# Mutating a minibinder against an Actinomycetota heme-binding protein

The target was a heme-binding protein from Actinomycetota, or possibly one domain of it.

Target sequence: MENVVRVQHHVTYEAAAESLAAGIAKARELGVRAGIVVVDSFGEIVAAAKLDGANPKAWRGGLGKALFASGLGVPTEDFIEKRLKSDDVLYRALSSNPDTFIVPGGFPLRYDGKPVGGVGVSGGHYTDDSKVAKAVADRYAELVAEAGGG

Starting binder sequence: MAVMIRKERAFFLIIVSDEGKVKVFYRPLDAEEGYFLDVTPDGELIDVEGVPEEDLEQIRRLLREFYRSQ

Predicted structure:
Amino acid sequence: MENVVRVQHHVTYEAAAESLAAGIAKARELGVRAGIVVVDSFGEIVAAAKLDGANPKAWRGGLGKALFASGLGVPTEDFIEKRLKSDDVLYRALSSNPDTFIVPGGFPLRYDGKPVGGVGVSGGHYTDDSKVAKAVADRYAELVAEAGGG
Amino acid sequence: MAVMIRKERAFFLIIVSDEGKVKVFYRPLDAEEGYFLDVTPDGELIDVEGVPEEDLEQIRRLLREFYRSQ
Repeated sequence: MENVVRVQHHVTYEAAAESLAAGIAKARELGVRAGIVVVDSFGEIVAAAKLDGANPKAWRGGLGKALFASGLGVPTEDFIEKRLKSDDVLYRALSSNPDTFIVPGGFPLRYDGKPVGGVGVSGGHYTDDSKVAKAVADRYAELVAEAGGG
Repeated sequence: MAVMIRKERAFFLIIVSDEGKVKVFYRPLDAEEGYFLDVTPDGELIDVEGVPEEDLEQIRRLLREFYRSQ
């Protein structure tokens, strides 16, 4: 029998903000002037930061990567590597589309194995963007572990 | 060309190549993983073994909406 409700989890503001702070610290460590955007499972912004001196378009890039990471449920770089590089036709179709942000710098936020949001980082070299995004996702994973350990 | 559709229940991405190949990615928001399926030139999903029927119904509905918008 079907339940009369569905439960859907989303990253909280408090967890997003604390995770975002770890990303900001990482960006400063790397000398990266980035836009960092955290979204929930619906792709709605929960917390975001644009570091002083970041390219004005870092908001769009950060948001786009967050949306795709949250939606795909995997790091954007991993989707490229594991699903696209073996299919040159699809890879070309995606990489030529300016509205597609399946490029490095996006990570899902996970709770109980399921995506509950995503983070996107733009403004630096994409290797650095990925390190900053990973720092956000790693901090969120620590918060999840602390809550489950409690 | 790639088209992203976000809904309350799922994330849907449709990819159309220059050669006319169509592939769809669909992940229910309450699922750990999504499905990455090929679409025939006639608009039918293939290799759907293991995909729940309720998800296939949603994917087919989203595909019909996409083709109508073309």

All structures and binding effects described here were computed, not measured.

## Trial 1: Lys23 to Tyr and Leu29 to Met

These two binder mutations left predicted binding about the same, so the starting design remained the parent, the best design so far. Lys23 had rested against target Leu90. The tyrosine kept that contact, reached target Val89 and hydrogen-bonded to target Asp87, which lost its salt bridge to binder Lys21. Met29 gave up the leucine's packing on target Phe42, so gains and losses may have cancelled.

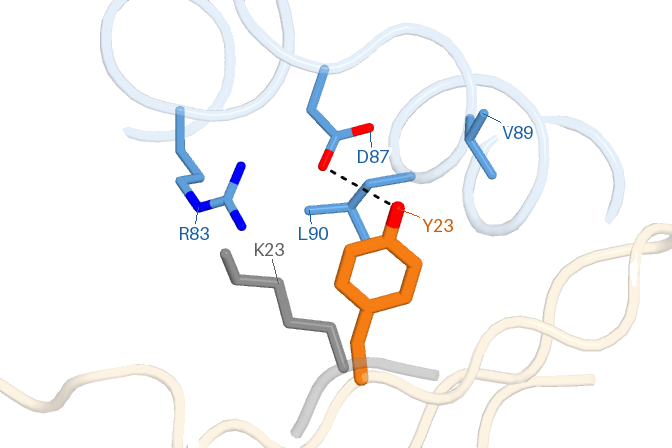
Lys23 to Tyr beside target Asp87, Val89 and Leu90, with the old side chain gray, the new one orange and target residues blue. The close-ups each come from a single predicted structure, whose polar contacts are dashed; the text goes by what most predictions agree on, which may be fewer bonds.

## Trial 2: Glu19 to Arg and Leu29 to Ala

The pair brought a predicted loss and was dropped. Glu19 had packed against target Val89 and formed a salt bridge with target Arg92, whereas the arginine found no steady partner. The small Ala29 touched target Gln8 instead of Phe42. Either missing interaction could have been responsible.

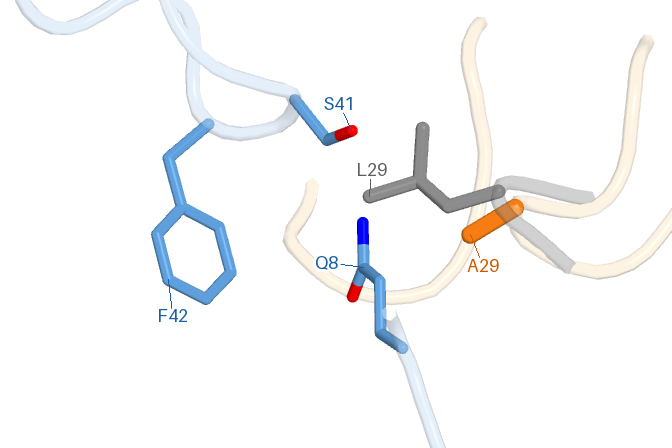
Leu29 to Ala near target Gln8, Ser41 and Phe42.

## Trial 3: Lys7 to His and Ala10 to Gln

This variant was predicted to bind better and became the parent. Neither original residue had made steady contact. His7 lay against target Phe42 and Leu67 and hydrogen-bonded to the latter's backbone, while Gln10 hydrogen-bonded to target Arg6 and Gln8.

The whole binder also shifted. Its Met1 met target Arg92 and its Val3 met target Ala93 and Leu94, as binder Ala2, Met4 and Arg6 lost contacts. The benefit may have come from either side chain or from the new pose.

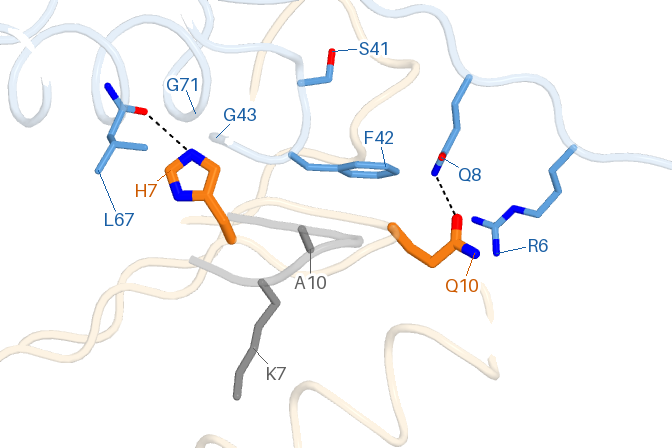
Lys7 to His and Ala10 to Gln near target Arg6, Gln8, Phe42 and Leu67, with the old binder laid onto the new pose.

## Trial 4: Gln10 to Asp and Leu29 to Asn

A large predicted loss followed, and the parent stood. Asp10 kept a hydrogen bond to target Gln8 and formed a salt bridge with target Arg6. Asn29, however, only grazed target Gln8, where leucine had covered target Ser41 and Phe42, and binder Phe12 came off target Phe68. A polar amide was plausibly a poor substitute for leucine beside an aromatic ring.

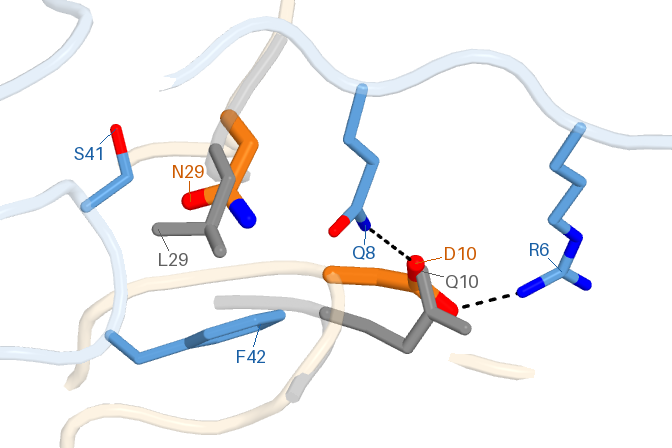
Gln10 to Asp and Leu29 to Asn with target Arg6, Gln8, Ser41 and Phe42.

## Trial 5: Gln10 to Asp, Pro28 to Arg and Asp30 to Tyr

Predicted binding hardly moved, and none of the three was kept. Asp10 again paired with target Arg6, and position 28 stayed out of contact. Tyr30 packed on target His9, Lys114 and Val116, where aspartate had only brushed the surface, but binder His7 lost its hydrogen bond. Because Asp10 was tolerated here, Asn29 became the likelier cause of the previous loss.

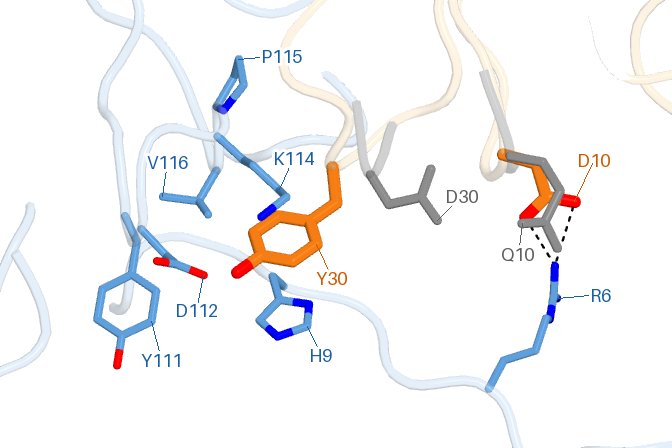
Asp30 to Tyr and Gln10 to Asp near target Arg6, His9, Lys114 and Val116.

## Trial 6: Val3 to Ile, Ser17 to Ala and Lys23 to Thr

The triple mutant was predicted to bind far worse and was discarded. Lys23 had lain along target Asp87 and Val89, forming a salt bridge with the aspartate, and the short, neutral threonine reached neither. Ile3 lost the valine's packing on target Ala93, and Ala17 lost a faint contact with the same residue. The missing salt bridge was a plausible cause, though it was not isolated.

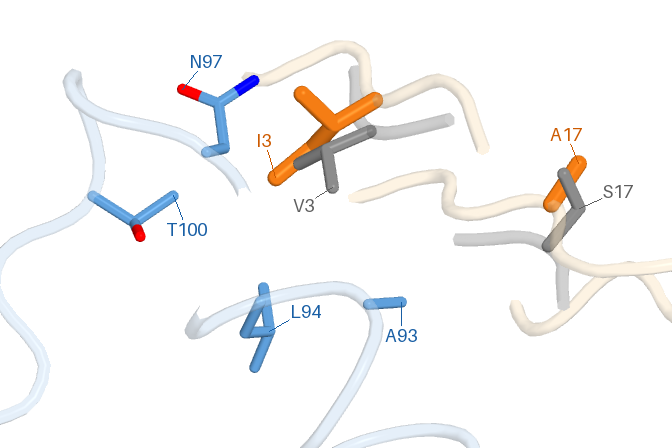
Val3 to Ile and Ser17 to Ala beside target Ala93, Leu94 and Asn97.

## Trial 7: Phe11 to Tyr and Glu19 to Arg

Together these gave a predicted gain, and both were carried forward. In the shifted pose, neither ring at position 11 held a steady target contact. Arg19 exchanged the glutamate's salt bridge to target Arg92 for one to target Asp88, and it packed against that arginine despite their like charges. Binder His7 moved its hydrogen bond to the backbone of target Ser41, and binder Asp30 paired with target Arg6.

Arg19 had been part of a predicted loss in trial 2, so the pose or the accompanying mutation probably mattered.

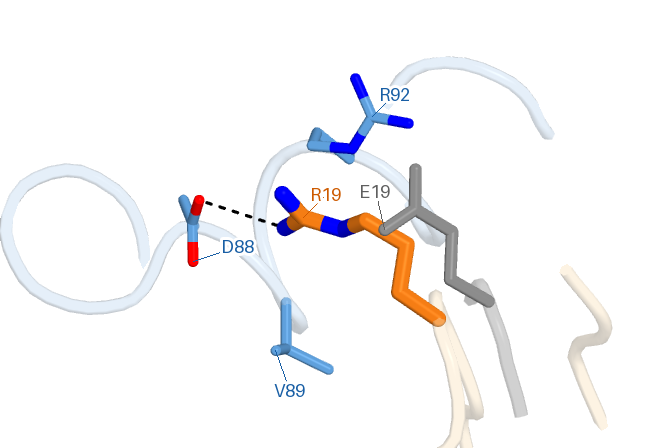
Glu19 to Arg with target Asp88, Val89 and Arg92.

## Trial 8: Arg27 to Ser and Leu29 to Ser

With two serines, the design was predicted to bind worse and was set aside. Arg27 had hydrogen-bonded to the backbone of target Ser70 and Gly71 and lain against target Gly73 and Pro115. Serine, apparently too short for that role, only skimmed target Gly71. Target Phe42 also lost its packing with both binder position 29 and His7.

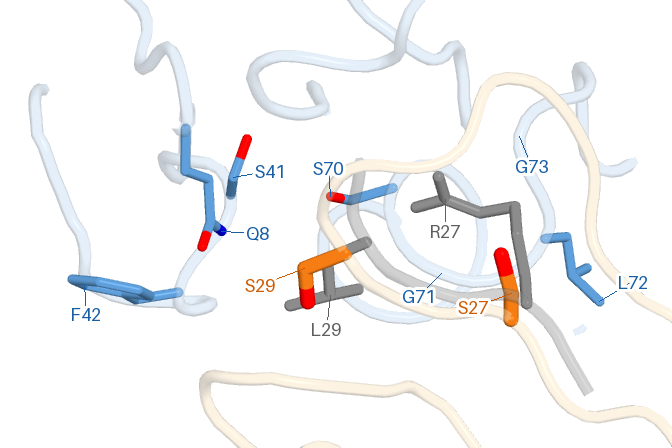
Arg27 to Ser and Leu29 to Ser near target Phe42, Ser70, Gly71 and Gly73.

## Trial 9: Lys23 to Asp and Phe25 to Leu

The predicted loss was large, leaving the parent in place. Asp23 put a negative charge beside target Asp87, where lysine had supplied a positive one, and binder Arg19 lost its bridge to target Asp88. Leu25 kept the ring's contact with target Leu72 and added target Phe79, so charge repulsion seemed the better explanation.

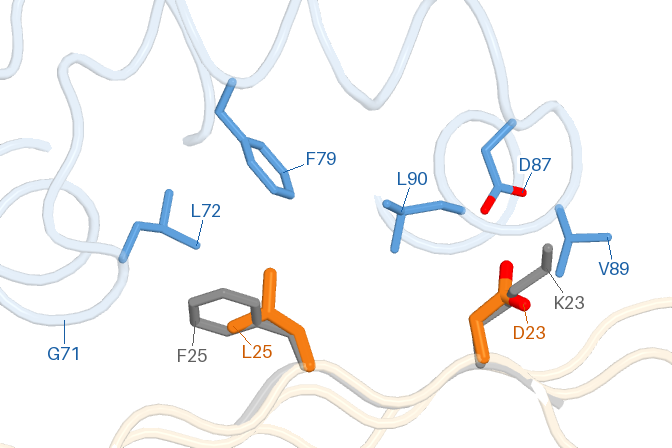
Lys23 to Asp and Phe25 to Leu with target Leu72, Phe79, Asp87 and Val89.

## Trial 10: Lys23 to Glu and Leu29 to Met

This combination was predicted to bind far worse and was rejected. It could not be placed reliably on the target, so its contacts could not be read. Met29 had been tolerated in trial 1, albeit in the earlier pose, which again suggested that an acid facing target Asp87 was the problem.

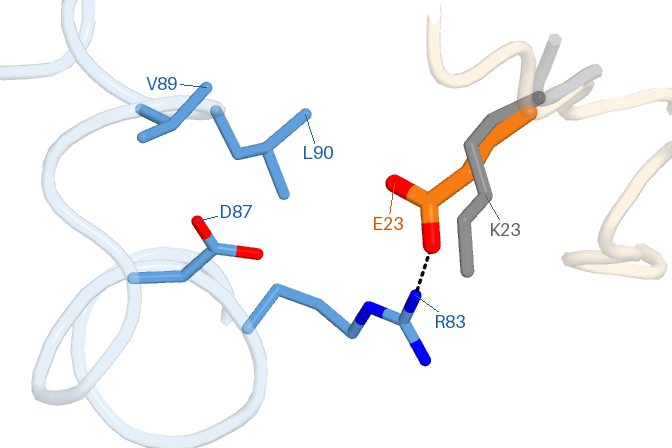
Lys23 to Glu near target Arg83, Asp87, Val89 and Leu90.

## Trial 11: Arg9 to Ser and Glu54 to Ile

The prediction was essentially level with the parent, which was retained. Ser9 lost the arginine's salt bridge to target Glu44 but preserved the backbone hydrogen bond to target Gln8 and the packing on target Phe42. Ile54 gave up only a glancing contact with target Arg6. The salt bridge therefore appeared dispensable.

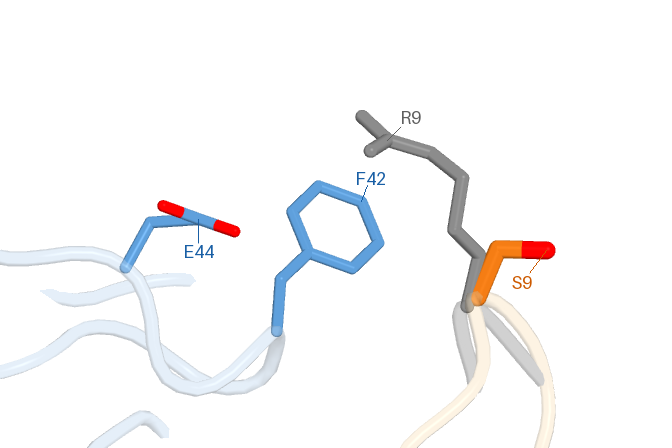
Arg9 to Ser beside target Phe42 and Glu44.

## Trial 12: Phe12 to Ala and Asp30 to Ser

These substitutions produced a large predicted loss and were not kept. Phe12 had spanned target Phe68, Gly71 and Leu72, a nonpolar patch of helix where the glycine left room for a ring. Alanine reached only the glycine, and binder Ile5 also left target Phe68, although binder Ile14 gained contact there. Ser30 lost the salt bridge to target Arg6, so the ring's removal may not have been the only cost.

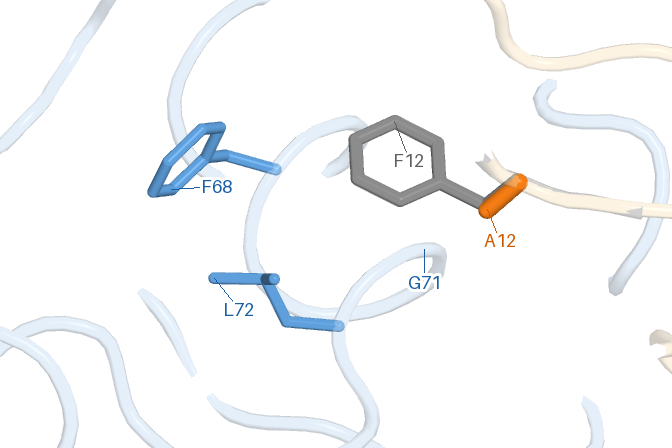
Phe12 to Ala against target Phe68, Gly71 and Leu72.

## Trial 13: Glu8 to Asp, Phe36 to Leu and Val48 to Thr

The result was a predicted gain, and all three mutations entered the parent. Positions 8 and 48 had no steady target contact before or after. Leu36 still lay on target Arg83 and Leu90 but released target Phe79, which binder Phe25 picked up. The smaller residue may have let its neighbour settle, but the contacts did not clearly explain the gain.

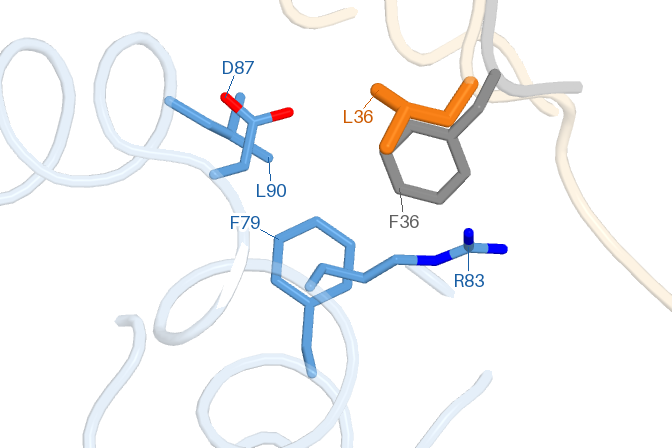
Phe36 to Leu near target Phe79, Arg83 and Leu90.

## Trial 14: Ala2 to Ile, Phe12 to Gln and Val16 to Met

This design was predicted to bind far worse and went no further. No trustworthy pose emerged. In the parent, Ala2 had scarcely touched the target, whereas Phe12 had covered the patch around target Phe68, and Val16 had fitted among target Leu90, Ala93 and Leu94. A polar group at the first patch or a longer chain at the second could have disrupted the packing.

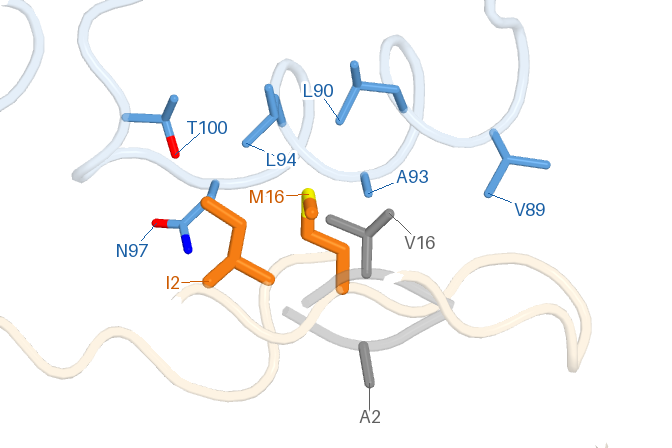
Val16 to Met and Ala2 to Ile with target Leu90, Ala93, Leu94 and Asn97.

## Trial 15: Arg9 to Tyr and Phe12 to Val

A predicted loss kept this pair out of the parent. Tyr9 retained the same contacts with target Gln8 and Phe42 as the tolerated Ser9 had. Val12 touched target Gly71 but no longer Phe68 or Leu72, which made it the likelier cause. Hydrophobicity without sufficient reach seemed inadequate here.

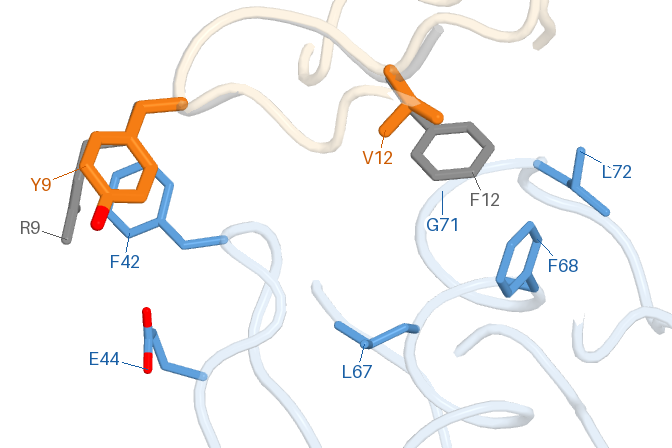
Arg9 to Tyr and Phe12 to Val near target Phe42, Glu44, Phe68, Gly71 and Leu72.

## Trial 16: Phe12 to Trp and Asp18 to Glu

Although both mutations were conservative, the predicted loss was large and neither was adopted. Trp12 kept target Phe68 and Gly71 but traded target Leu72 for Leu67. Glu18 preserved the aspartate's salt bridge to target Arg92 without its packing, and binder Arg19 lost its hold on target Asp88 and Arg92. Extra size at either position may have spoiled the fit.

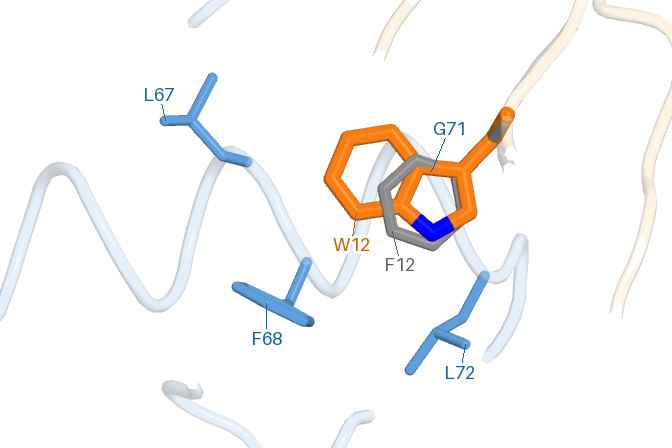
Phe12 to Trp beside target Leu67, Phe68, Gly71 and Leu72.

## Trial 17: Phe12 to Gln, Glu32 to Asn and Leu36 to Glu

The variant was predicted to bind far worse than the parent, which stayed. Its pose was too uncertain to interpret. Glu32 had rested on target Gly113 and Lys114, while Phe12 and Leu36 had supplied nonpolar packing. Making those last two polar was probably costly, and both designs containing Gln12 had now lacked a reliable pose.

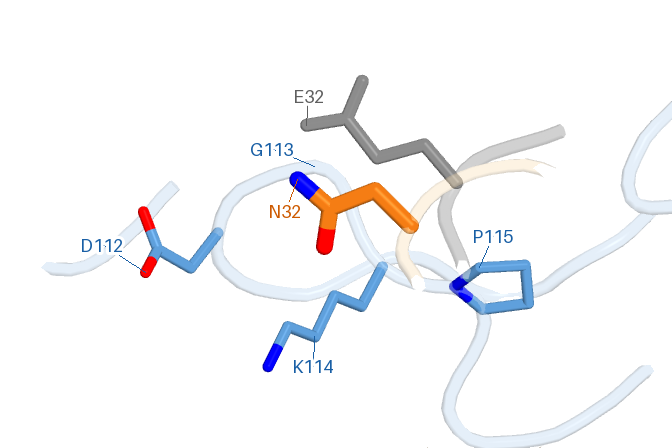
Glu32 to Asn near target Asp112, Gly113, Lys114 and Pro115.

## Trial 18: Val3 to Leu and Ile14 to Arg

These mutations led to a large predicted loss and were abandoned. Leu3 made only faint contacts where valine had packed on target Ala93 and Asn97. Ile14 had lightly touched target Phe68, Leu72, Leu94 and Ile102. Arginine grazed only the phenylalanine, from which binder Ile5 withdrew. Placing a charge in such nonpolar surroundings may have been costly even without close packing.

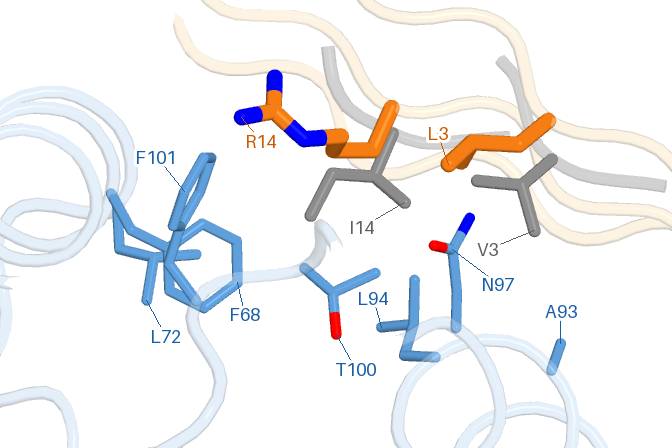
Val3 to Leu and Ile14 to Arg with target Phe68, Leu72, Ala93, Leu94 and Asn97.

## Trial 19: Gln10 to Glu, Pro28 to Arg and Ile46 to Val

No appreciable change in binding was predicted, and the parent was kept. Glu10 turned a marginal contact with target Arg6 into a salt bridge, but Arg28 brought a positive charge near that same residue, where proline had made no contact. The two effects may have offset each other. Position 46 remained out of contact.

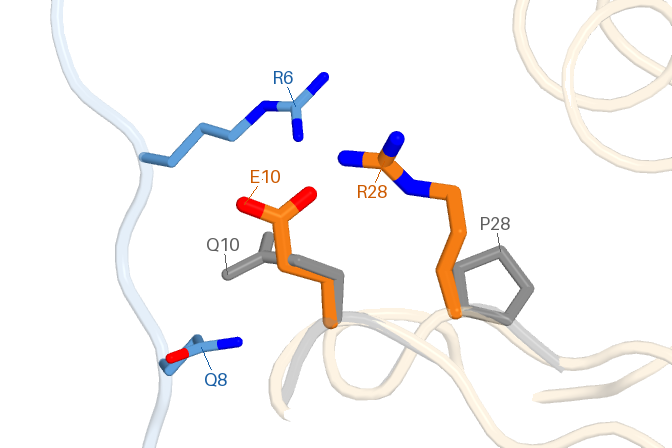
Gln10 to Glu and Pro28 to Arg beside target Arg6 and Gln8.

## The final design and what the target favored

The best design came from trial 13 and carried Lys7 to His, Glu8 to Asp, Ala10 to Gln, Phe11 to Tyr, Glu19 to Arg, Phe36 to Leu and Val48 to Thr. It was predicted to bind far better than the start, with a confidently modelled interface.

Final binder sequence: MAVMIRHDRQYFLIIVSDRGKVKVFYRPLDAEEGYLLDVTPDGELIDTEGVPEEDLEQIRRLLREFYRSQ

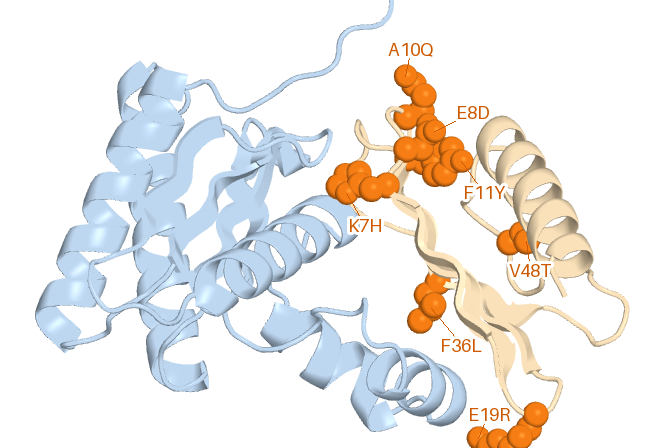
The final complex, with the target pale blue, the binder pale orange and side chains that differ from the start as orange spheres.

Because mutations always came in groups, the preferences at single positions remained inferences. The predictions favored closely sized nonpolar side chains on the binder's strands, facing the target's helices. Phe12 covered target Phe68, Gly71 and Leu72, and every design replacing it fared worse. Binder Val3, Ile5, Val16, Phe25 and Leu36 extended that surface to target Phe79, Leu90, Ala93 and Leu94.

Around this core, the predictions favored long, positive side chains: Lys23 at target Asp87, Arg19 at target Asp88 in the shifted pose, and Arg27 reaching the backbone of target Ser70 and Gly71. They also favored His7 and Leu29 against target Phe42, whereas salt bridges from binder positions 9 and 10 seemed to add little. They argued against an acid or a short side chain at binder position 23, small or polar residues at 29, a charge at 14, and shrinking, enlarging or adding polarity to the side chain at 12.